Substitutions in a minibinder designed against an archaeal dITP/XTP pyrophosphatase

The target is a dITP/XTP pyrophosphatase from Archaea, or possibly one domain of it.

Target sequence: MTQLYFITGNKGKFHEAAEKLRPYGYTVVQNDIGYPEIQAESLTDVVTWAVSDIQKRVNHAFMIEDAGLFIEPLKGFPGVYSKYVFFTIGLSGILRLLRSEENRKAVFRSVYAYSKPGRKTLVVTGECIGTIAKQQRGGHGFGYDPIFIPRNEEKTFGEMSMEEKNQFSHRAKALEKLIAALNKNK

Starting binder sequence: MTDEEVDRLLKKLVQRFPNIKIVPEGDGPSFEPGEAKKFIKEYFTPEELEELEELLAVLEKANKEARR

Computed backbone of the complex, before any changes:
């Protein structure tokens, strides 16, 4: 079993990553040392800047993740601002903005960065296409999960178990790409 | 607060997010809800902050009712 440090204070992200990666022979270790979270034009810029900061304090391999919900009729909002929007206007604010919208298309996007001393940082992206529900449903997961319905499904992420969510999620897809890249470079 | 006022303030708040420019060297927002709200207030006038607080209270009440 290979240890993989995940620098995050988000227990939901940690547990999803741990469950997803266990079959691939990884033991995920949560390390909540904190780091500044900047706002930038893209999720990739956010994680790239964070890696450069963490590298000053950490001498082992680690990964970090940033994600966003991109809603089509809102021109991609909240997008890279998803954390601030969640903690300000919340799910009810998003639903209010969409209450008259017939087009409810959205994409959940996740970007993972993996850093190892002496190696080029790997950056991978995963996406889940779906729609925004008319109301909050489900108590599982975290963040926008109660309002996001993956394409071809009836349940929100909030109505899914972690195992079910990991079959569709943007984070699971990004992690698969990360592991493929890591195994290719062994 | 009327539905029209809520919608107007929501649109106003949404338009302000792209103006947020975070300085990397400082303490950025954490996962704690109060820090995110505190940080975003730097981008609003005092008058706008009164409206924002009222808007957020309305939305918080709606969110609690939806979770029942």
């Amino acid at each position: 079993m290979t240890q993989l440090y995940f620098i995050t204070g988000n227990k939901g992200k940690f547990h999803e990553a741990a469950e997803k990666l266990r079959p691939y022979g990884y033991t995920v270790v949560q390390n909540d040392i904190g780091y500044p979270e900047i706002q930038a034009e893209s999720l990739t810029d956010v994680v790239t800047w964070a890696v450069s900061d963490i590298q000053k304090r950490v001498n082992h391999a680690f990964m970090i993740e940033d994600a966003g919900l991109f809603i089509e009729p809102l021109k991609g909002f909240p997008g890279v601002y998803s954390k601030y929007v969640f903690f300000t206007i919340g799910l009810s604010g998003i639903l209010r903005l969409l209450r008259s919208e017939e087009n409810r298309k959205a994409v959940f996007r996740s970007v993972y960065a993996y850093s190892k001393p002496g190696r080029k940082t790997l950056v991978v992206t995963g996406e889940c296409i779906g729609t925004i529900a008319k109301q909050q449903r489900g108590g599982h997961g975290f963040g926008y999960d109660p309002i996001f319905i993956p394409r071809n499904e009836e349940k929100t992420f909030g109505e899914m178990s972690m195992e079910e969510k990991n079959q569709f999620s943007h984070r699971a897809k990004a992690l698969e790409k990360l592991i493929a890249a890591l195994n290719k470079n062994k | 607060m009327t539905d029209e006022e809520v919608d107007r303030l929501l649109k106003k708040l949404v338009q302000r997010f792209p103006n947020i420019k975070i300085v990397p060297e400082g303490d950025g927002p954490s996962f704690e809800p109060g820090e995110a709200k505190k940080f975003i207030k730097e981008y609003f006038t005092p008058e706008e902050l009164e409206e924002l607080e009222e808007l957020l209270a309305v939305l918080e009440k709606a969110n609690k009712e939806a979770r029942r």

All structures and binding effects described here are predicted by computation, and none is measured in a laboratory.

(1) The first step changes proline 33 to serine in the binder's second helix, and the predicted verdict is an improved binder. Pro33 rests against the target's Phe87, whereas Ser33 has no lasting partner, and the binder's Leu59 also loses touch with the target's Gly93. These contacts do not explain the gain. Serine restores a backbone amide hydrogen and is less constrained than proline, so it may let the helix settle more favorably. The substitution is carried forward.

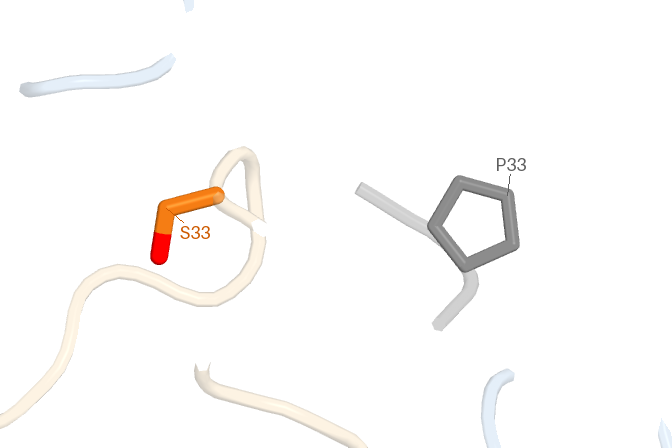
Proline 33 to serine, with the old side chain in gray and the new one in orange; target residues are blue in the close-ups, but none lies near enough to appear here. These views use one predicted model apiece and draw its polar contacts as dashes; only those that persist from model to model count as bonds in the text.

(2) The variant with leucine 10 changed to glutamate is predicted to underperform the running best by a wide margin. Leu10, in the binder's first helix, lies against the target's Ile89, Arg96 and Leu97, and with glutamate there the binder cannot be placed reliably. Although an arginine is close, the site is largely hydrocarbon, and the cost of burying a carboxylate probably outweighs any attraction. Leu10 stays.

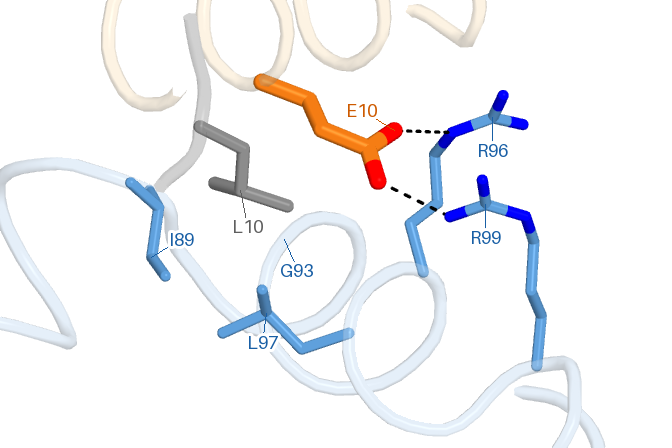
Leucine 10 to glutamate, shown with the target's Ile89, Gly93, Arg96, Leu97 and Arg99.

(3) With glutamate 25 changed to asparagine, the binder is expected to hold the target about as firmly as the running best does. Neither side chain at this loop position makes a persistent contact with the target, which is consistent with the charge mattering little. The running best keeps Glu25.

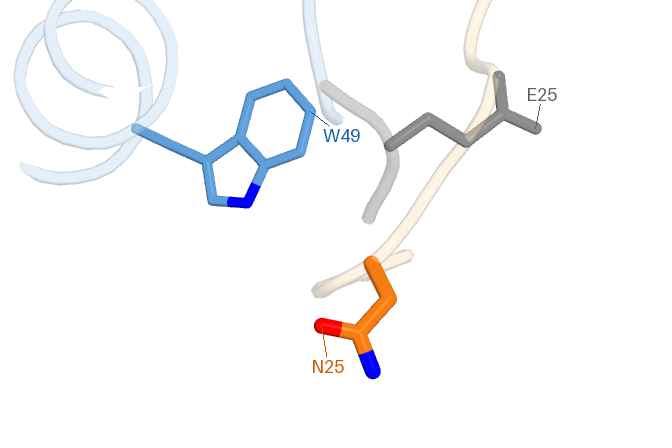
Glutamate 25 to asparagine, shown with the target's Trp49.

(4) The binder bearing aspartate 7 to phenylalanine is predicted to engage the target far less tightly than the running best does. Asp7, in the first helix, forms salt bridges with the target's Arg96 and Arg99, while the variant yields no dependable model of the complex. Phenylalanine removes the negative charge and puts a bulky ring in its place, and either change could be responsible. The substitution is discarded.

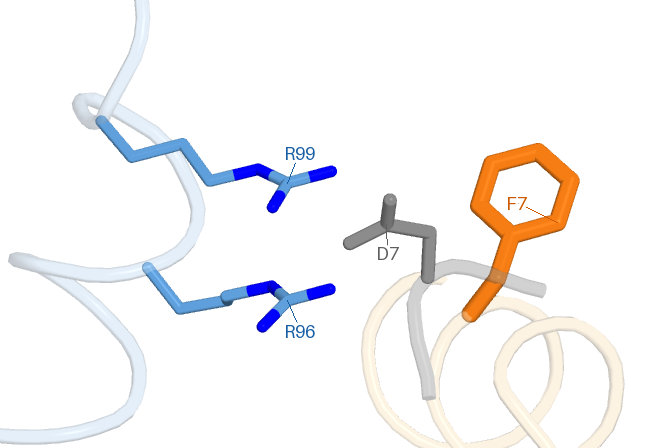
Aspartate 7 to phenylalanine, overlaid on the earlier design's pose beside the target's Arg96 and Arg99.

(5) This step combines isoleucine 22 to glycine with leucine 56 to isoleucine, and the computed verdict is a roughly equivalent binder. In the running best, the loop residue Ile22 lies against the target's Ile38 and Tyr84, whereas Gly22 only grazes Ile38 and Gln39. In the third helix, position 56 exchanges a contact with the target's Ile89 for one with Thr88. Both positions may be tolerant, although opposing effects could also cancel. Neither substitution is adopted.

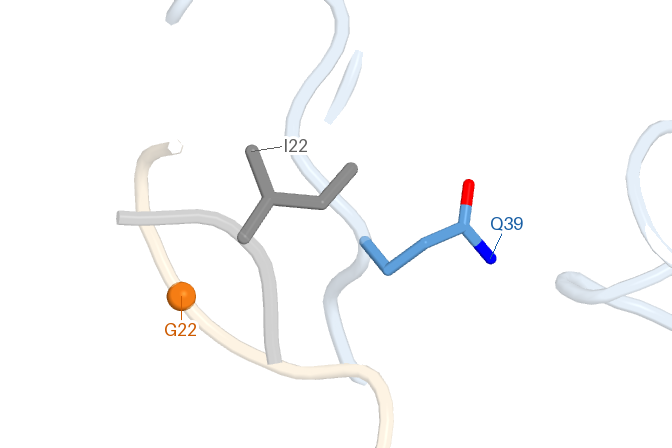
Isoleucine 22 to glycine, shown with the target's Gln39.

(6) In the modelled comparison, the aspartate 7 to asparagine variant falls far below the running best. The salt bridges from Asp7 to the target's Arg96 and Arg99 are no longer possible, and the binder's placement becomes uncertain. Asparagine is nearly the same size as aspartate and can still form hydrogen bonds, but it is neutral. Together with the phenylalanine result, this suggests that the arginine pair needs the negative charge itself. Asp7 is retained.

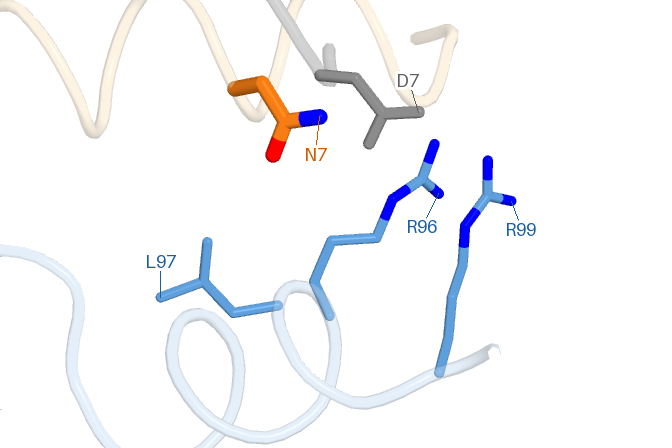
Aspartate 7 to asparagine, overlaid on the earlier design's pose with the target's Arg96, Leu97 and Arg99.

(7) With leucine 10 changed to histidine and glycine 28 to tyrosine, the binder is predicted to hold the target much less firmly. Leu10 fits among the target's Ile89, Arg96 and Leu97, and the loop residue Gly28 only brushes Pro36; for the variant, no convincing arrangement emerges. A polar ring at position 10 may suit this nonpolar site poorly, as glutamate appears to. Tyrosine could also crowd or reshape the loop, however, so the effects cannot be separated. Both substitutions are dropped.

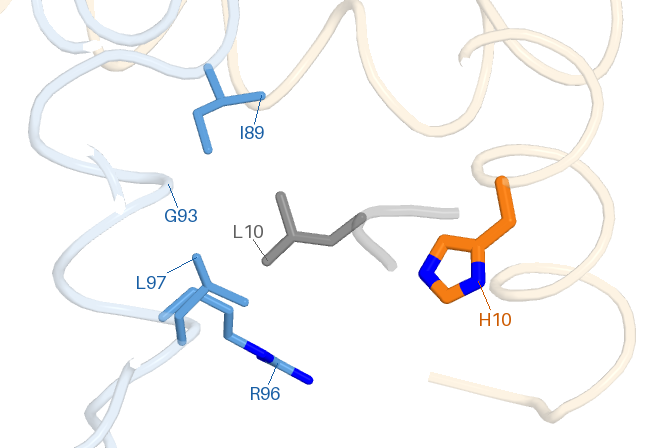
Leucine 10 to histidine, overlaid on the earlier design's pose with the target's Ile89, Gly93, Arg96 and Leu97.

(8) The binder bearing aspartate 3 to proline and glutamate 32 to isoleucine is expected to engage the target far more weakly than the running best does. Asp3, early in the first helix, makes a salt bridge and a backbone hydrogen bond with the target's Arg96. The loop residue Glu32 touches the target's Gly9 and Asn10 and hydrogen-bonds to the backbone of Asn10. The variant has no trustworthy bound position. Two acidic side chains become nonpolar at once, and the loss of either one's polar contacts might account for the result. The running best is unchanged.

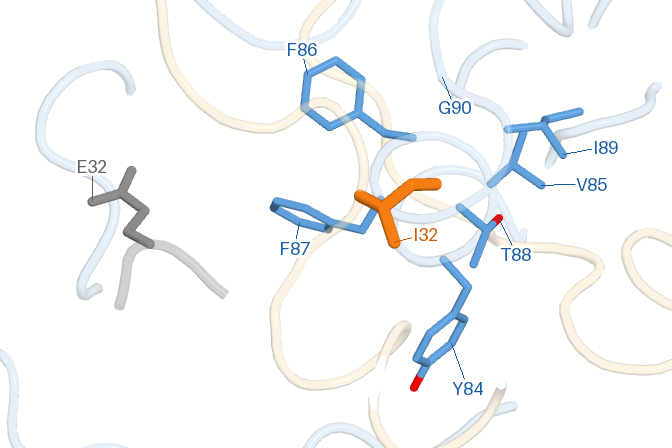
Glutamate 32 to isoleucine, overlaid on the earlier design's pose with the target's stretch from Tyr84 to Gly90.

(9) For alanine 62 to glutamate, in the third helix, the predicted verdict is a stronger binder. Ala62 has no stable contact with the target, but Glu62 reaches far enough to hydrogen-bond to Ser92 and form a salt bridge with Arg96. Elsewhere, the binder's Leu59 regains its contact with the target's Gly93, while Asp3 loses its backbone hydrogen bond to Arg96. The gain plausibly comes from offering another carboxylate to an arginine that the first helix already engages. This variant becomes the running best.

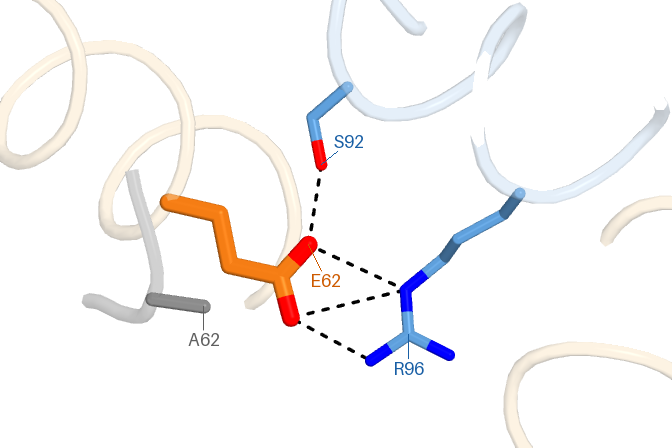
Alanine 62 to glutamate, shown with the target's Ser92 and Arg96.

(10) The leucine 59 to glutamate variant is computed to underperform the running best severely. Leu59 sits one helical turn from Glu62 and covers the target's Ile89, Ser92 and Gly93, and its replacement leaves the binding mode unresolved. A target glycine leaves room on a helix surface that a leucine can fill, whereas a carboxylate there would probably shed water with little in return. An acid that helps at position 62 thus seems misplaced on this neighboring patch. Leu59 stays.

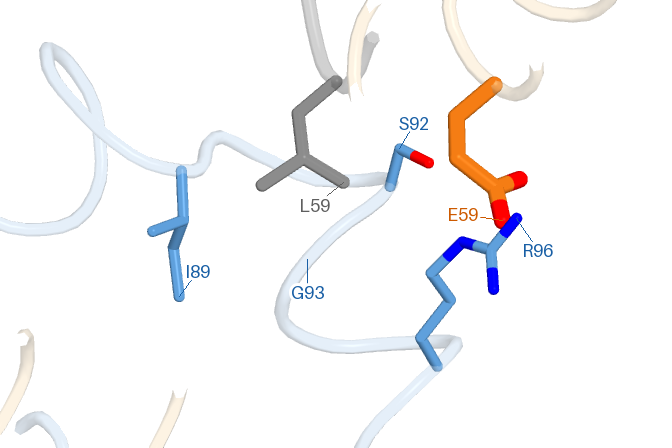
Leucine 59 to glutamate, overlaid on the earlier design's pose with the target's Ile89, Ser92, Gly93 and Arg96.

(11) With phenylalanine 17 changed to glutamine and isoleucine 22 to leucine, the binder's predicted hold on the target is far weaker. Phe17, in the first helix, nestles among the target's Phe77, Tyr81, Tyr84 and Val85, while Ile22 now makes only glancing contact with Ile38 and Gln39. The variant cannot be positioned with any certainty. Removing a ring from this aromatic cluster is the likelier cause, since the change at position 22 is conservative and even glycine appears tolerable there, but neither substitution is tested alone. Neither is kept.

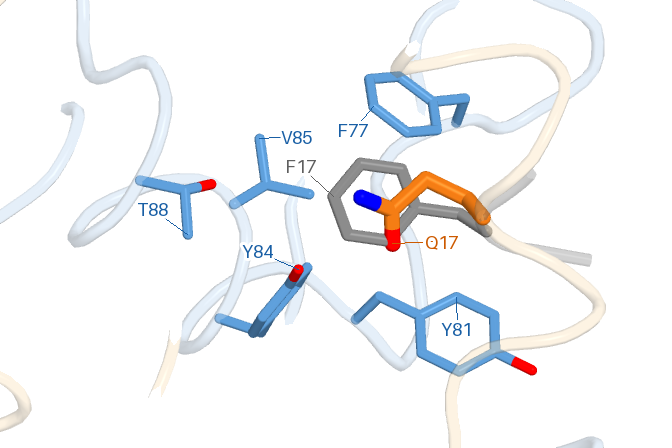
Phenylalanine 17 to glutamine, shown with the target's Phe77, Tyr81, Tyr84, Val85 and Thr88.

(12) The binder bearing leucine 59 to isoleucine and glutamate 62 to glutamine is modelled as engaging the target much less tightly than the running best does. Ile59 keeps the contact with the target's Ser92 but loses Ile89 and Gly93. Gln62 makes a hydrogen bond to Arg96 in place of the salt bridge and no longer bonds to Ser92.

The binder also shifts on the target. Its Leu10 leaves Gly93, its Phe31 leaves Lys83, and its Asn63 loses a hydrogen bond to the backbone of Ile89. In exchange, Asp3 recovers its backbone bond to Arg96 and Leu52 meets Thr88. The different branching of isoleucine and the missing charge may both contribute, and both substitutions are set aside.

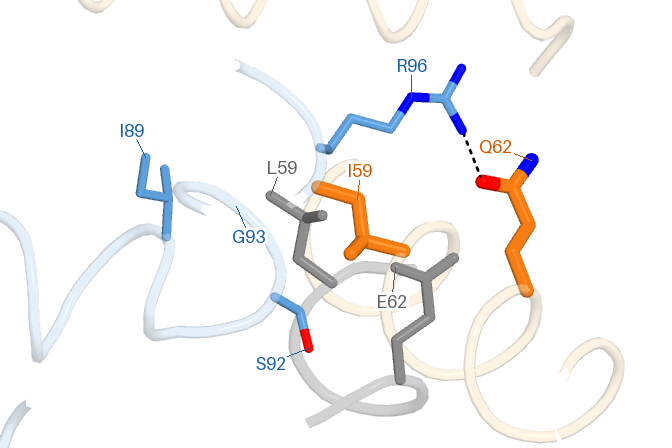
Leucine 59 to isoleucine and glutamate 62 to glutamine, shown with the target's Ile89, Ser92, Gly93 and Arg96.

(13) For glycine 26 to alanine together with phenylalanine 39 to histidine, the computed verdict is an improved binder. The loop residue Gly26 skims the target's Pro36 and Trp49, and Ala26 has no consistent partner. In the second helix, His39 preserves the contact that Phe39 makes with the target's Tyr84 and adds a hydrogen bond to it. The binder's Ile40 gains both a contact and a backbone hydrogen bond with that tyrosine, and Glu32 comes against Phe87, while Leu56 parts from Thr88.

Histidine offers a flat ring with polar nitrogens, a natural match for tyrosine. Alanine may also help by stiffening the loop, so the credit belongs to the pair, and both are carried forward.

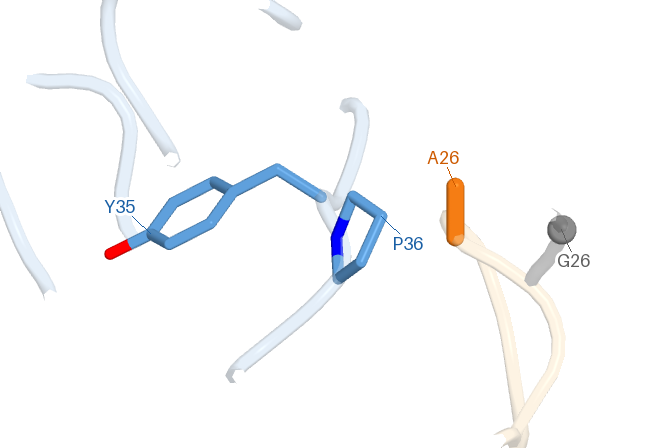
Glycine 26 to alanine, shown with the target's Tyr35 and Pro36.

(14) The lysine 37 to glutamate variant is predicted to underperform the running best. Lys37, in the second helix, lies against the target's Thr88, whereas Glu37 finds no regular partner and the binder adopts a different pose. The long hydrocarbon stem of lysine may cover the threonine better than glutamate can, though the contacts do not show whether length or charge reversal matters more. Lys37 is retained.

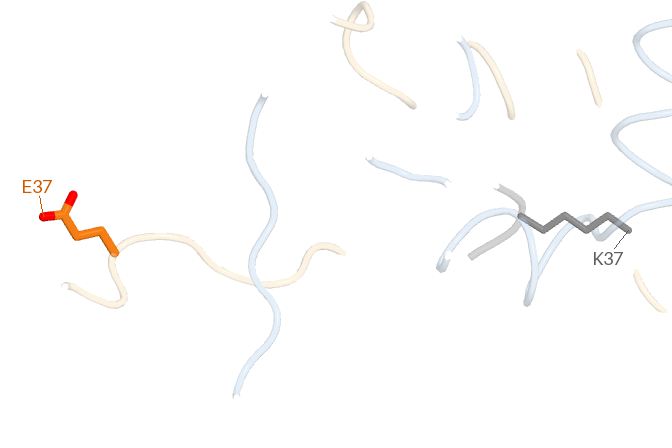
Lysine 37 to glutamate, with no target residue near enough to be drawn.

(15) With glutamate 32 changed to asparagine and asparagine 63 to aspartate, the binder is expected to hold the target more firmly. Asn32 makes only slight contact with the target's Phe87, against which Glu32 rests. In the third helix, Asp63 keeps the hydrogen bonds that Asn63 makes to the target's Gln136 and to the backbone of Leu91 and Ser92. It gives up the bond to the backbone of Ile89 and forms additional ones with Ser92. Leu91 and Ser92 lie at the start of a helical segment, where exposed backbone amides often suit a carboxylate.

Farther away, the binder's Glu25 pairs its backbone with that of the target's Tyr35, Ala26 meets Glu37 and Ile22 settles against Ile38. The binder's Ala36 loses Tyr84, and Glu62 loses its bond to Ser92. The benefit cannot be assigned to either substitution alone, and both are kept.

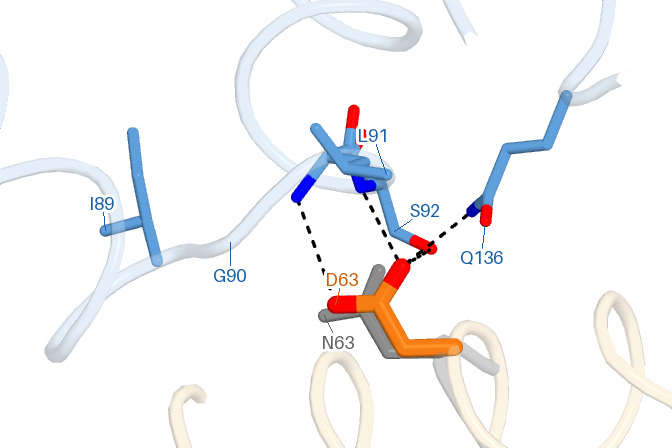
Asparagine 63 to aspartate, shown with the target's Ile89, Gly90, Leu91, Ser92 and Gln136.

The best design overall is the one from step 15, which differs from the start at Ala26, Asn32, Ser33, His39, Glu62 and Asp63. It is predicted to bind far better than the starting design, and its interface is modelled with confidence.

Final binder sequence: MTDEEVDRLLKKLVQRFPNIKIVPEADGPSFNSGEAKKHIKEYFTPEELEELEELLAVLEKEDKEARR

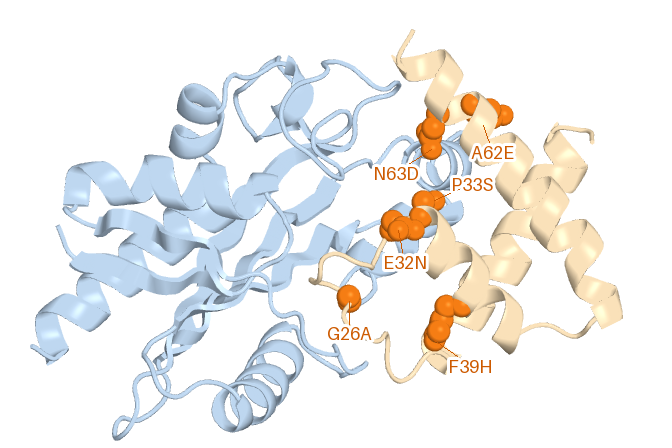
The whole final complex, with the target in pale blue, the binder in pale orange and the side chains that differ from the start as orange spheres.

For this target, the predictions favor a nonpolar core with acidic residues at its edge. The binder's Leu10 and Leu59 cover the surface around the target's Ile89 and Gly93, and Phe17 sits against Phe77, Tyr84 and Val85. The target's Arg96 draws carboxylates from binder positions 3, 7 and 62, with Asp7 also reaching Arg99.

Around this core, the favored design offers His39 to the target's Tyr84, Lys37 to Thr88, and Asp63 to the Leu91 and Ser92 backbone and Gln136, although His39 and Asp63 are tested only in pairs. Serine is preferred to proline at position 33, and in the final model it hydrogen-bonds to the backbone of the target's Phe87. The binder's loop adds backbone pairing through Val23 and Glu25 and salt bridges from Asp27 to the target's Lys13 and Lys83, none of which is probed directly.

The predictions argue most clearly against removing the charge at position 7 or placing glutamate at positions 10 or 59, and less strongly against glutamate at 37. Evidence from paired substitutions also cautions against a polar residue at 17, and against isoleucine at 59 combined with a neutral residue at 62. The side chains at positions 22, 25 and 56 appear to leave the most freedom.